The target is the small ribosomal subunit protein bS6, from Bacillota.

Target sequence: MVTSKYEVVMIFSLKDGDEAVEALTNKFKALIEENATLEGVDVWGKRRLAYLINDEAEGHYVLMNFESGPAFPAELDRVSKITDGVLRSLIVKKEA

Starting nanobody, numbered sequentially along the chain: EVQLVESGGGVVQPGGSLRLSCAASGFSFRIYSMYWYRQAAGIERELIAYIDLFGDTVYVDSVKGRFTISRDNSENTMYLQMNSLRAEDTGLYYCARPTPGEGADPDDPSGYLHWGQGTLVTVSS

Predicted structure:
């Protein structure tokens, strides 16, 4: 079974407060744990966006590191794009 | 260790051009927003441009249309192309990377950035 290491940066909306941010963090943490090996979660906190997204100038940034087979990153991307409160995400395959 | 090394500064006449580089190492460059700041004598460092992890760019009004920030993730390098330089562009130019982790304040990024050593740009008449 071939696996690779990945990073995902997720940017969450601040509109619904800290509890909503925590729920989103836990949702994606659980999704990764169910489908991959979660290696770390690094909360970067509130940071400026390059442009307004849904009238928000800032977002909550979270970095997660995981190891998975090649199919899971596409599923993670799909779920990220359909989940309310996720402003943006970026998945990067790490060069080993 | 995190390292940011600026280069490309020099002396140019008004209306001239320079291209600055920021070579990065010791971190996953591709997932970080990267910033250019400048500091004139007797003034606090000021943000002039940044490029986020998605490649989207932001410029302050004083440089819009004259400066272009870019990044080459395969070379771990950020660039600042400076055209139509003016005397007021003289200063020490820094690249910076946000410090990750709890406590970062996006409204005051100067206290939450990793800095390079700077490269001097002099626009003399």
């Amino acid at each position: 079974m071939v696996t690779s290491k990945y990073e995902v940066v997720m940017i969450f909306s601040l509109k619904d407060g800290d509890e909503a941010v925590e729920a989103l963090t836990n949702k994606f943490k659980a999704l990764i744990e169910e489908n991959a090996t979660l290696e770390g979660v690094d909360v970067w906190g509130k940071r400026r966006l390059a442009y307004l997204i849904n009238d928000e100038a800032e977002g909550h940034y979270v970095l997660m590191n995981f190891e998975s087979g090649p199919a899971f990153p596409a599923e993670l991307d799909r779920v990220s794009k359909i989940t309310d409160g996720v402003l943006r995400s970026l998945i990067v395959k790490k060069e080993a | 260790e995190v390292q940011l090394v600026e280069s490309g500064g020099g002396v140019v006449q008004p209306g001239g051009s320079l291209r600055l580089s920021c070579a990065a190492s010791g971190f996953s460059f591709r997932i970080y927003s990267m910033y250019w700041y400048r500091q004139a004598a007797g003034i606090e460092r000021e943000l002039i441009a940044y490029i986020d992890l998605f490649g989207d760019t932001v410029y302050v009004d004083s440089v819009k249309g004259r400066f272009t920030i870019s990044r080459d993730n395969s070379e771990n390098t950020m660039y600042l192309q400076m055209n139509s330089l003016r005397a007021e562009d003289t200063g020490l130019y820094y690249c910076a990377r946000p410090t990750p982790g709890e406590g970062a304040d996006p409204d005051d990024p100067s206290g939450y950035l990793h800095w390079g050593q700077g490269t001097l740009v002099t626009v003399s008449s």

All structures and binding outcomes here are computer predictions, and none was measured in the lab.

## Design 1: Phe54 and Asp107

The first design put glutamate in place of the nanobody's Phe54 and arginine in place of Asp107. Phe54, in CDR2, rested against the target's Ile11, Arg88, Ser89 and Leu90, while Asp107, in CDR3, sat near the like-charged target Glu58.

It was predicted to bind far worse than the start, which remained the current lead. No reliable pose emerged, though putting a charge on a partly greasy patch was a plausible cause.

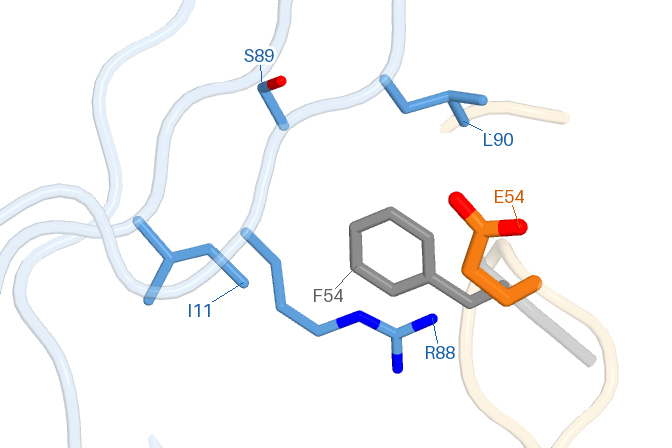
Glutamate in place of Phe54, laid onto the earlier pose, with the old side chain gray, the new one orange, and target Ile11, Arg88, Ser89 and Leu90 blue. Here and below, any dashes link polar atoms that lie close in one sampled model; the description keeps to bonds found in a majority of the models.

## Design 2: Thr57 and Ala104

Next came isoleucine in place of Thr57 in CDR2 and leucine in place of Ala104 in CDR3. Thr57 had no consistent partner, and Ala104 only grazed the target's Trp44, Lys46 and Arg47.

Predicted to bind better, this became the current lead, and both swaps were carried forward. The contacts did not explain the gain: neither new residue touched the target consistently, and the binder's Tyr50 lost its hydrogen bond to the backbone of target Leu49.

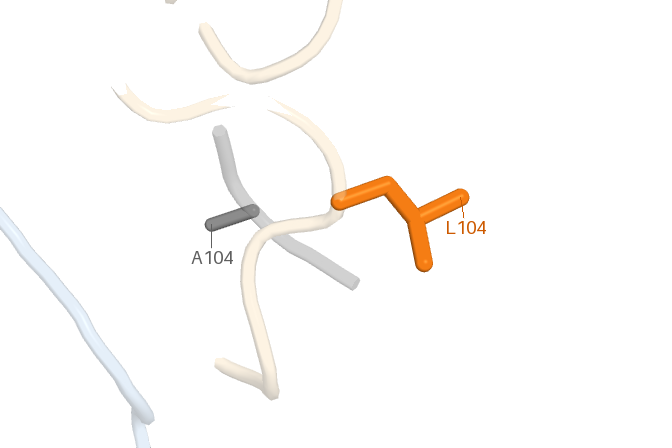
Leucine in place of Ala104, with the old binder laid onto the new pose.

## Design 3: Ser28 and Asp56

This design had glycine in place of Ser28 in CDR1 and proline in place of Asp56 in CDR2. Ser28 had hydrogen-bonded to target Glu7, while Asp56 had leaned on target Tyr51 and formed a salt bridge with Arg88.

The pair was predicted to bind much worse than the current lead. Gly28 only brushed Glu7, and Pro56 kept Tyr51 but not the salt bridge. Other contacts shifted too, with binder Ile31 leaving target Trp44. Losing either polar link could have been costly.

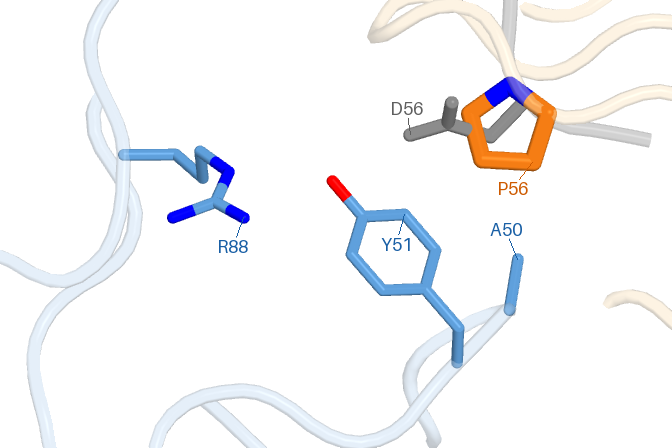
Proline in place of Asp56, with target Ala50, Tyr51 and Arg88.

## Design 4: Ile57 and Thr99

Threonine returned in place of Ile57, which had no regular contact, and proline went in place of Thr99, a CDR3 residue whose backbone hydrogen-bonded to target Arg47.

The result was predicted to bind far worse and could not be placed reliably on the target. Since the starting nanobody had docked with Thr57, the likelier cause was proline restricting the shape of CDR3.

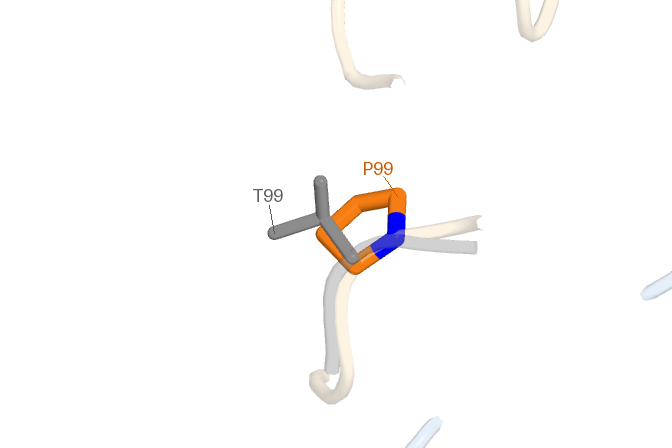
Proline in place of the binder's Thr99.

## Design 5: Tyr32 and Phe54

Here the swaps were leucine in place of Tyr32 in CDR1 and aspartate in place of Phe54. Tyr32 had lain against target Trp44, and Phe54 against the patch around target Ile11 and Leu90.

This nanobody was predicted to bind much worse, with no trustworthy pose. Both swaps removed aromatic rings, and a short, charged aspartate seemed especially ill suited to covering nonpolar side chains.

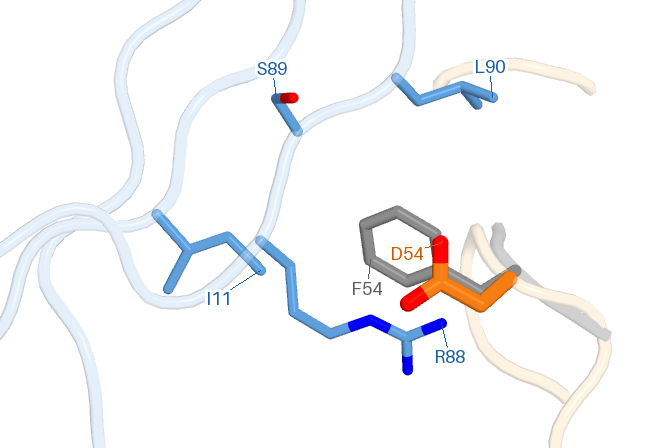
Aspartate in place of Phe54, laid onto the earlier pose, with target Ile11, Arg88, Ser89 and Leu90.

## Design 6: Thr99 and Pro100

CDR3 received serine in place of Thr99 and leucine in place of Pro100. The old residues had supplied a backbone hydrogen bond to target Arg47 and a contact with target Trp44, respectively.

The design was predicted to bind far worse. Yet Ser99 kept the bond and Leu100 still met Trp44, so the contacts offered no explanation. Perhaps the loop grew too flexible without branched threonine and rigid proline.

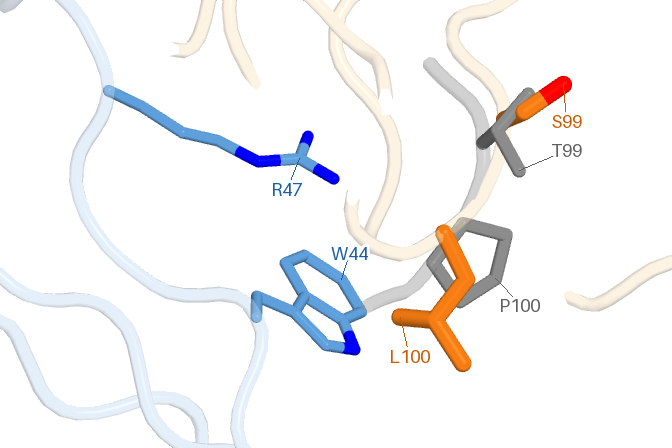
Leucine in place of Pro100 and serine in place of Thr99, with target Trp44 and Arg47.

## Design 7: Phe54 and Gly101

Aspartate in place of Phe54 was now paired with tryptophan in place of Gly101. Phe54 had covered its usual patch, while Gly101, in CDR3, had skimmed the target's Val43, Trp44 and Arg47.

Predicted to bind much worse, the design had no dependable pose. Losing the phenyl ring may have been enough, although tryptophan could also have crowded the target strand beside CDR3.

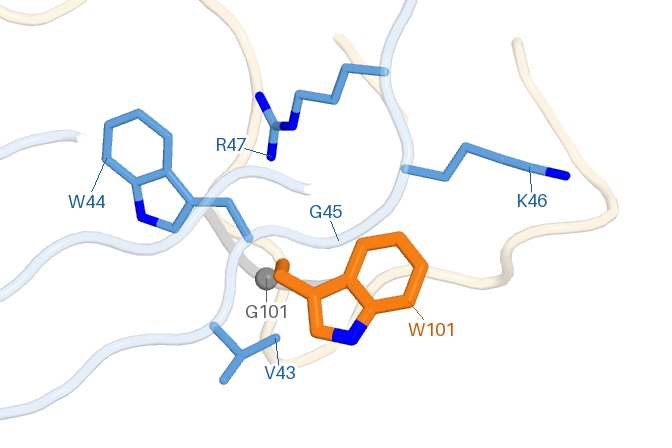
Tryptophan in place of Gly101, laid onto the earlier pose, with target Val43 through Arg47.

## Design 8: Tyr32, Thr99 and Glu102

This design combined histidine in place of Tyr32, isoleucine in place of Thr99 and arginine in place of Glu102 in CDR3. On the target, Tyr32 had touched Trp44, Thr99 had bonded to Arg47, and Glu102 had rested on Val43.

It was predicted to bind better and became the current lead, with all three swaps kept. His32 still met Trp44, Ile99 only grazed Arg47, and Arg102 lightly touched both. Meanwhile the binder's Pro98 and Pro106 settled against target Arg47 and Arg48, respectively. A better-seated CDR3 may have outweighed the lost hydrogen bond, but no single swap could be credited.

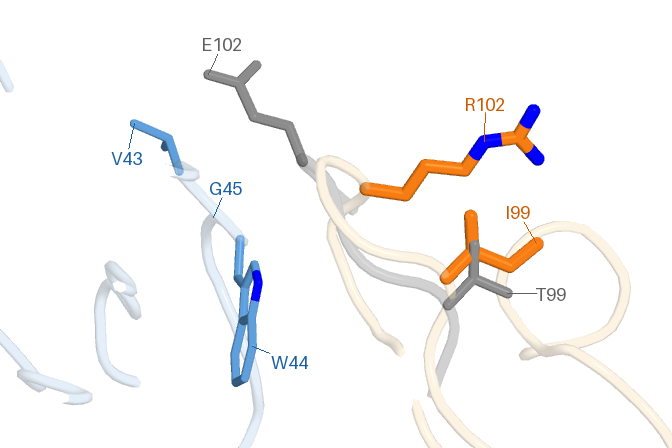
Arginine in place of Glu102 and isoleucine in place of Thr99, with target Val43, Trp44 and Gly45.

## Design 9: Ile31 and Asp107

Threonine went in place of Ile31 in CDR1, and glutamate in place of Asp107. Ile31 had nestled among the target's Glu7, Val9, Trp44, Leu63 and Val92, and Asp107 by now formed a salt bridge with target Arg48.

These modest swaps gave a design predicted to bind far worse, without a reliable pose. Threonine may have been too small and polar for that mostly hydrophobic site, or the longer glutamate may have misplaced its charge.

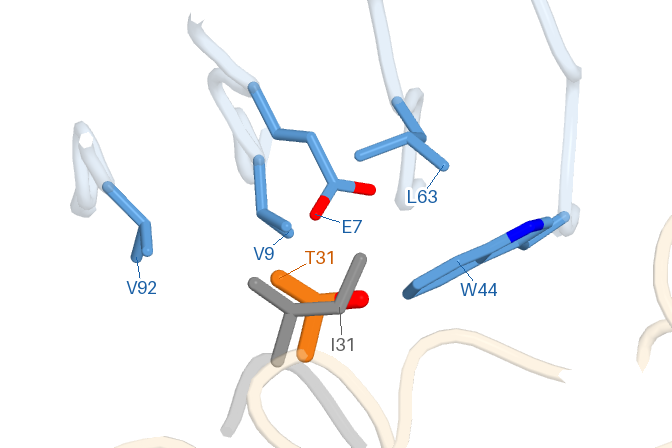
Threonine in place of Ile31, with target Glu7, Val9, Trp44, Leu63 and Val92.

## Design 10: Leu104, Gly111 and Tyr112

CDR3 took alanine in place of Leu104, aspartate in place of Gly111 and alanine in place of Tyr112. In the current lead, Leu104 shared a backbone hydrogen bond with target Lys46, while the other two had no lasting contact.

The design was predicted to bind about as well as the current lead and was not kept. None of the new residues engaged the target consistently. The swaps were either all close to neutral or had offsetting effects.

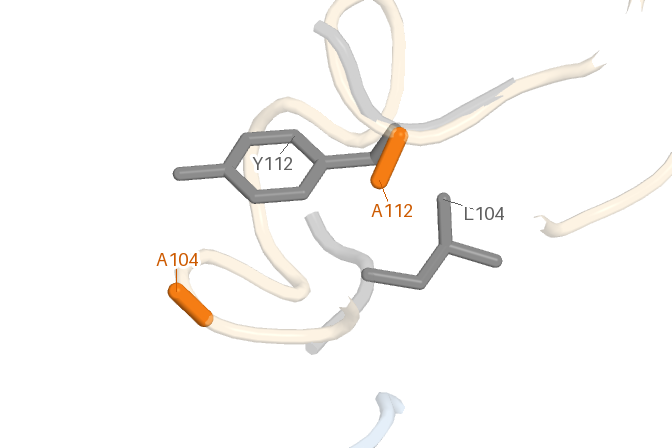
Alanine in place of both Leu104 and Tyr112, with the old binder laid onto the new pose.

## Design 11: Arg30 and Leu104

The next swaps were leucine in place of Arg30 in CDR1 and glutamine in place of Leu104. Arg30 had lain across target Leu90 and Val92, and Leu104 had bonded to the backbone of target Lys46.

This version was predicted to bind much worse, and its placement was too uncertain to reveal why. Leucine may have lacked arginine's reach, or polar glutamine may have unsettled CDR3.

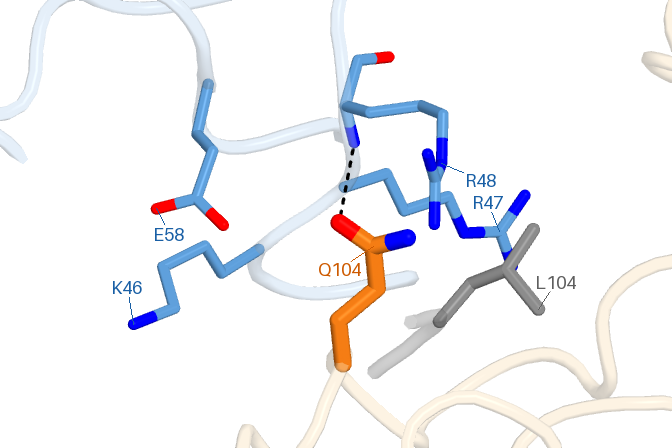
Glutamine in place of Leu104, with target Lys46, Arg47, Arg48 and Glu58.

## Design 12: Phe54 and Asp105

Isoleucine in place of Phe54 came with asparagine in place of Asp105. Phe54 had spanned target Ile11 and Arg88 through Leu90, while Asp105, in CDR3, had only just reached target Arg48.

The design was predicted to bind far worse, with no convincing pose. Isoleucine is hydrophobic too, which hinted that the patch needed a broad, flat ring. Removing a negative charge near Arg48 could also have contributed.

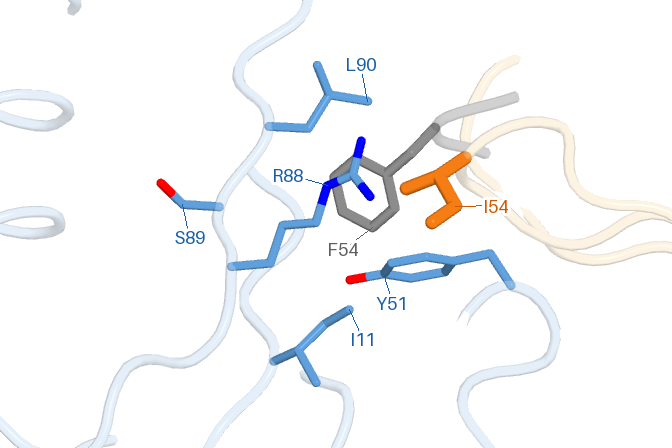
Isoleucine in place of Phe54, with target Ile11, Tyr51, Arg88, Ser89 and Leu90.

## Design 13: Gly111 and Tyr112

This design put aspartate in place of Gly111 and alanine in place of Tyr112. Both sat late in CDR3, without a regular partner on the target.

It was predicted to bind far better, and both swaps passed into the current lead. Neither new residue held a contact, but the binder's Gly101 gained backbone-to-backbone hydrogen bonds with target Val43 and Trp44. The swaps probably acted indirectly, helping the loop line up along that strand.

Design 10 differed only in having alanine at position 104 and showed no such gain. Leu104 therefore mattered in this setting, perhaps by supporting the loop's shape.

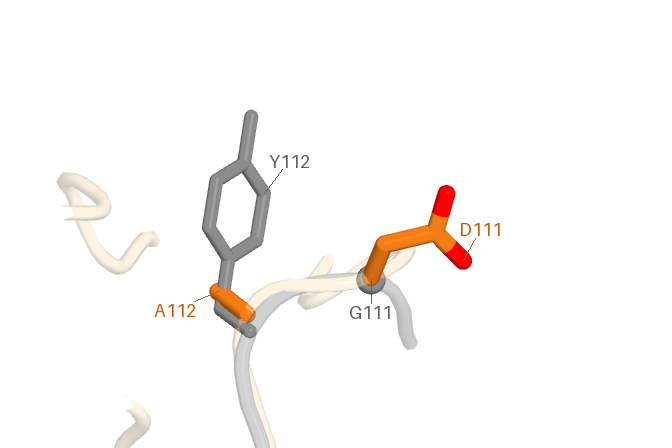
Aspartate in place of the binder's Gly111 and alanine in place of its Tyr112.

## Design 14: Phe54, Pro98 and Pro106

Glutamine went in place of Phe54, and tyrosine in place of both Pro98 and Pro106. Phe54 had still covered the patch around target Leu90, and the CDR3 prolines had rested against target Arg47 and Arg48.

Together they gave a nanobody predicted to bind much worse, with no clear docking position. A polar amide was probably a poor substitute for the phenyl ring, and replacing the prolines may have loosened CDR3.

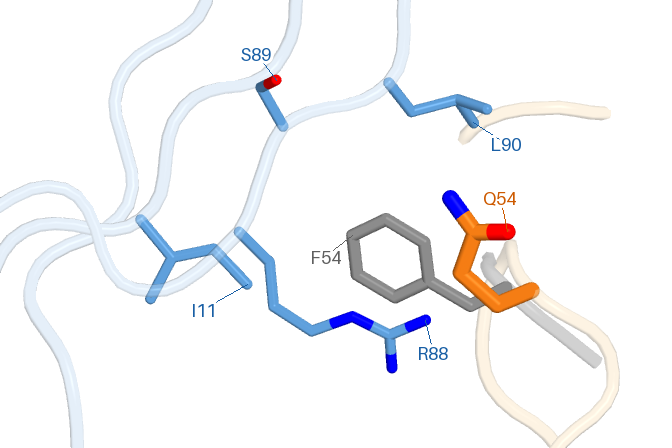
Glutamine in place of Phe54, laid onto the earlier pose, with target Ile11, Arg88, Ser89 and Leu90.

## Design 15: Pro98 and Gly101

Here CDR3 carried tryptophan in place of Pro98 and methionine in place of Gly101. Pro98 had touched target Arg47, and Gly101 had paired with the backbone of target Val43 and Trp44.

The design was predicted to bind far worse. Trp98 reached the target's Trp44, Arg47 and Tyr61, but Met101 lost the backbone pairing. Binder Leu104 also lost its bond to target Lys46, and binder Asp105 and Pro106 lost their salt bridge and packing with target Arg48. The added bulk probably pried the loop off the strand.

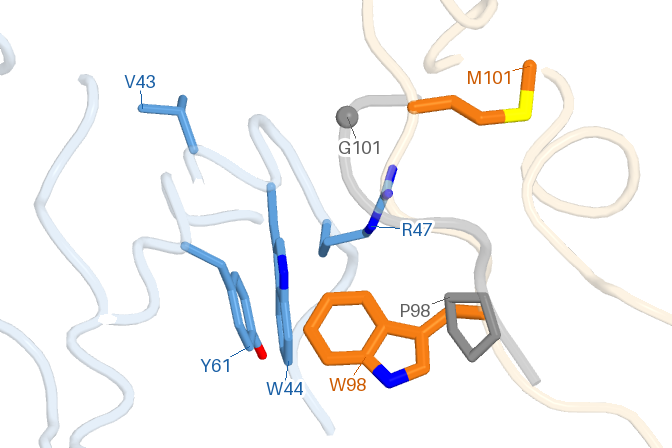
Tryptophan in place of Pro98 and methionine in place of Gly101, with target Val43, Trp44, Arg47 and Tyr61.

## Design 16: Arg30 and Asp56

Isoleucine in place of Arg30 was combined with asparagine in place of Asp56. Arg30 had touched target Val92, and Asp56 had met target Tyr51 while pairing its charge with Arg88.

This one was predicted to bind much worse. The Val92 and Tyr51 contacts survived, and binder Tyr50 gained one with target Ala50, but the salt bridge vanished. As in design 3, the lost charge was a likely cause, though neither design tested it alone.

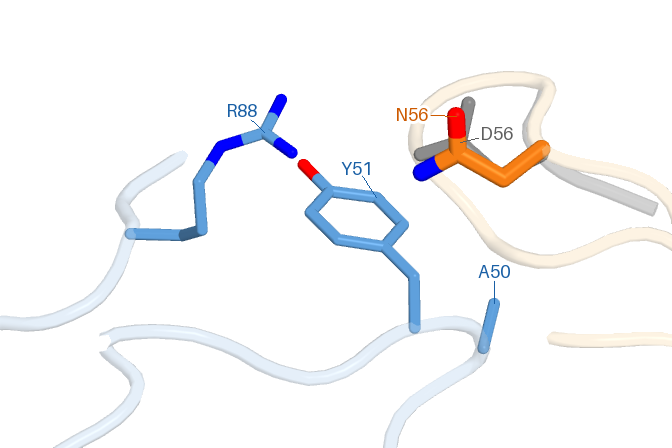
Asparagine in place of Asp56, with target Ala50, Tyr51 and Arg88.

## Design 17: Phe54 and Gly101

This design had valine in place of Phe54 and alanine in place of Gly101. Phe54 had sat over target Ile11 and Arg88 through Leu90, and Gly101 had bonded to target Val43 and Trp44.

It was predicted to bind far worse and yielded no credible pose. Valine may have covered too little of the patch, and even alanine's methyl group could have disturbed the close backbone pairing.

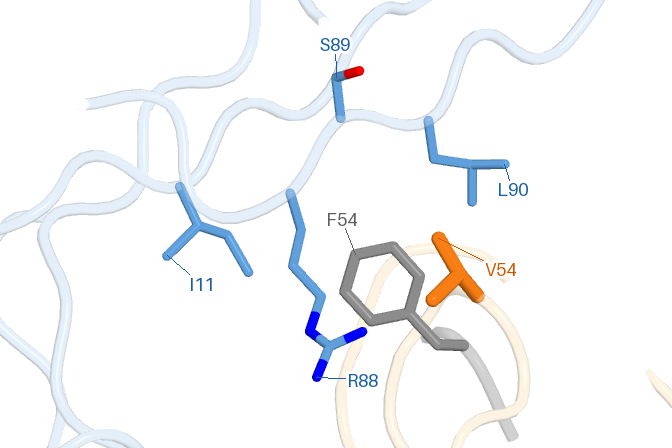
Valine in place of Phe54, with target Ile11, Arg88, Ser89 and Leu90.

## What the predictions favor

Design 13 was the best overall, with a confidently modelled interface, and was predicted to bind far better than the start. It carried His32, Ile57, Ile99, Arg102, Leu104, Asp111 and Ala112.

Final sequence: EVQLVESGGGVVQPGGSLRLSCAASGFSFRIHSMYWYRQAAGIERELIAYIDLFGDIVYVDSVKGRFTISRDNSENTMYLQMNSLRAEDTGLYYCARPIPGRGLDPDDPSDALHWGQGTLVTVSS

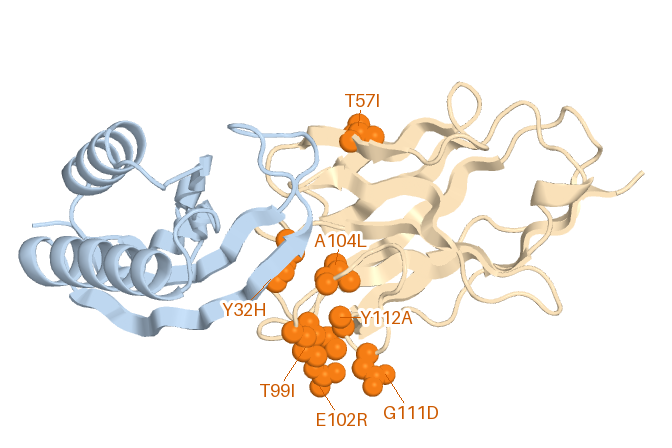
The final complex, with the target pale blue, the binder pale orange and the side chains that differ from the start as orange spheres.

The predictions favor hydrophobic cover for the target's strands: binder Ile31 among target Val9, Trp44, Leu63 and Val92, binder Leu53 on Val9 and Leu90, and the ring of binder Phe54 over Ile11 and Leu90. Every design lacking Phe54 fared far worse, although each included another swap. Target Trp44 also takes the rings of binder His32 and Pro100.

Around that core, they favor acidic side chains facing the target's arginines, with binder Asp56 at Arg88 and binder Asp105 and Asp107 at Arg48, plus a hydrogen bond from binder Ser28 to target Glu7. CDR3 does best lying backbone to backbone along target Val43 to Lys46, with a small Gly101, a hydrophobic Leu104, and Pro98 and Pro106 on either side. The binder's Asp111 and Ala112, as a pair, appear to help from outside the interface.

The predictions argue against replacing Phe54 with polar or smaller residues, making position 31 polar, neutralizing Asp56, or adding bulk at binder positions 98 and 101.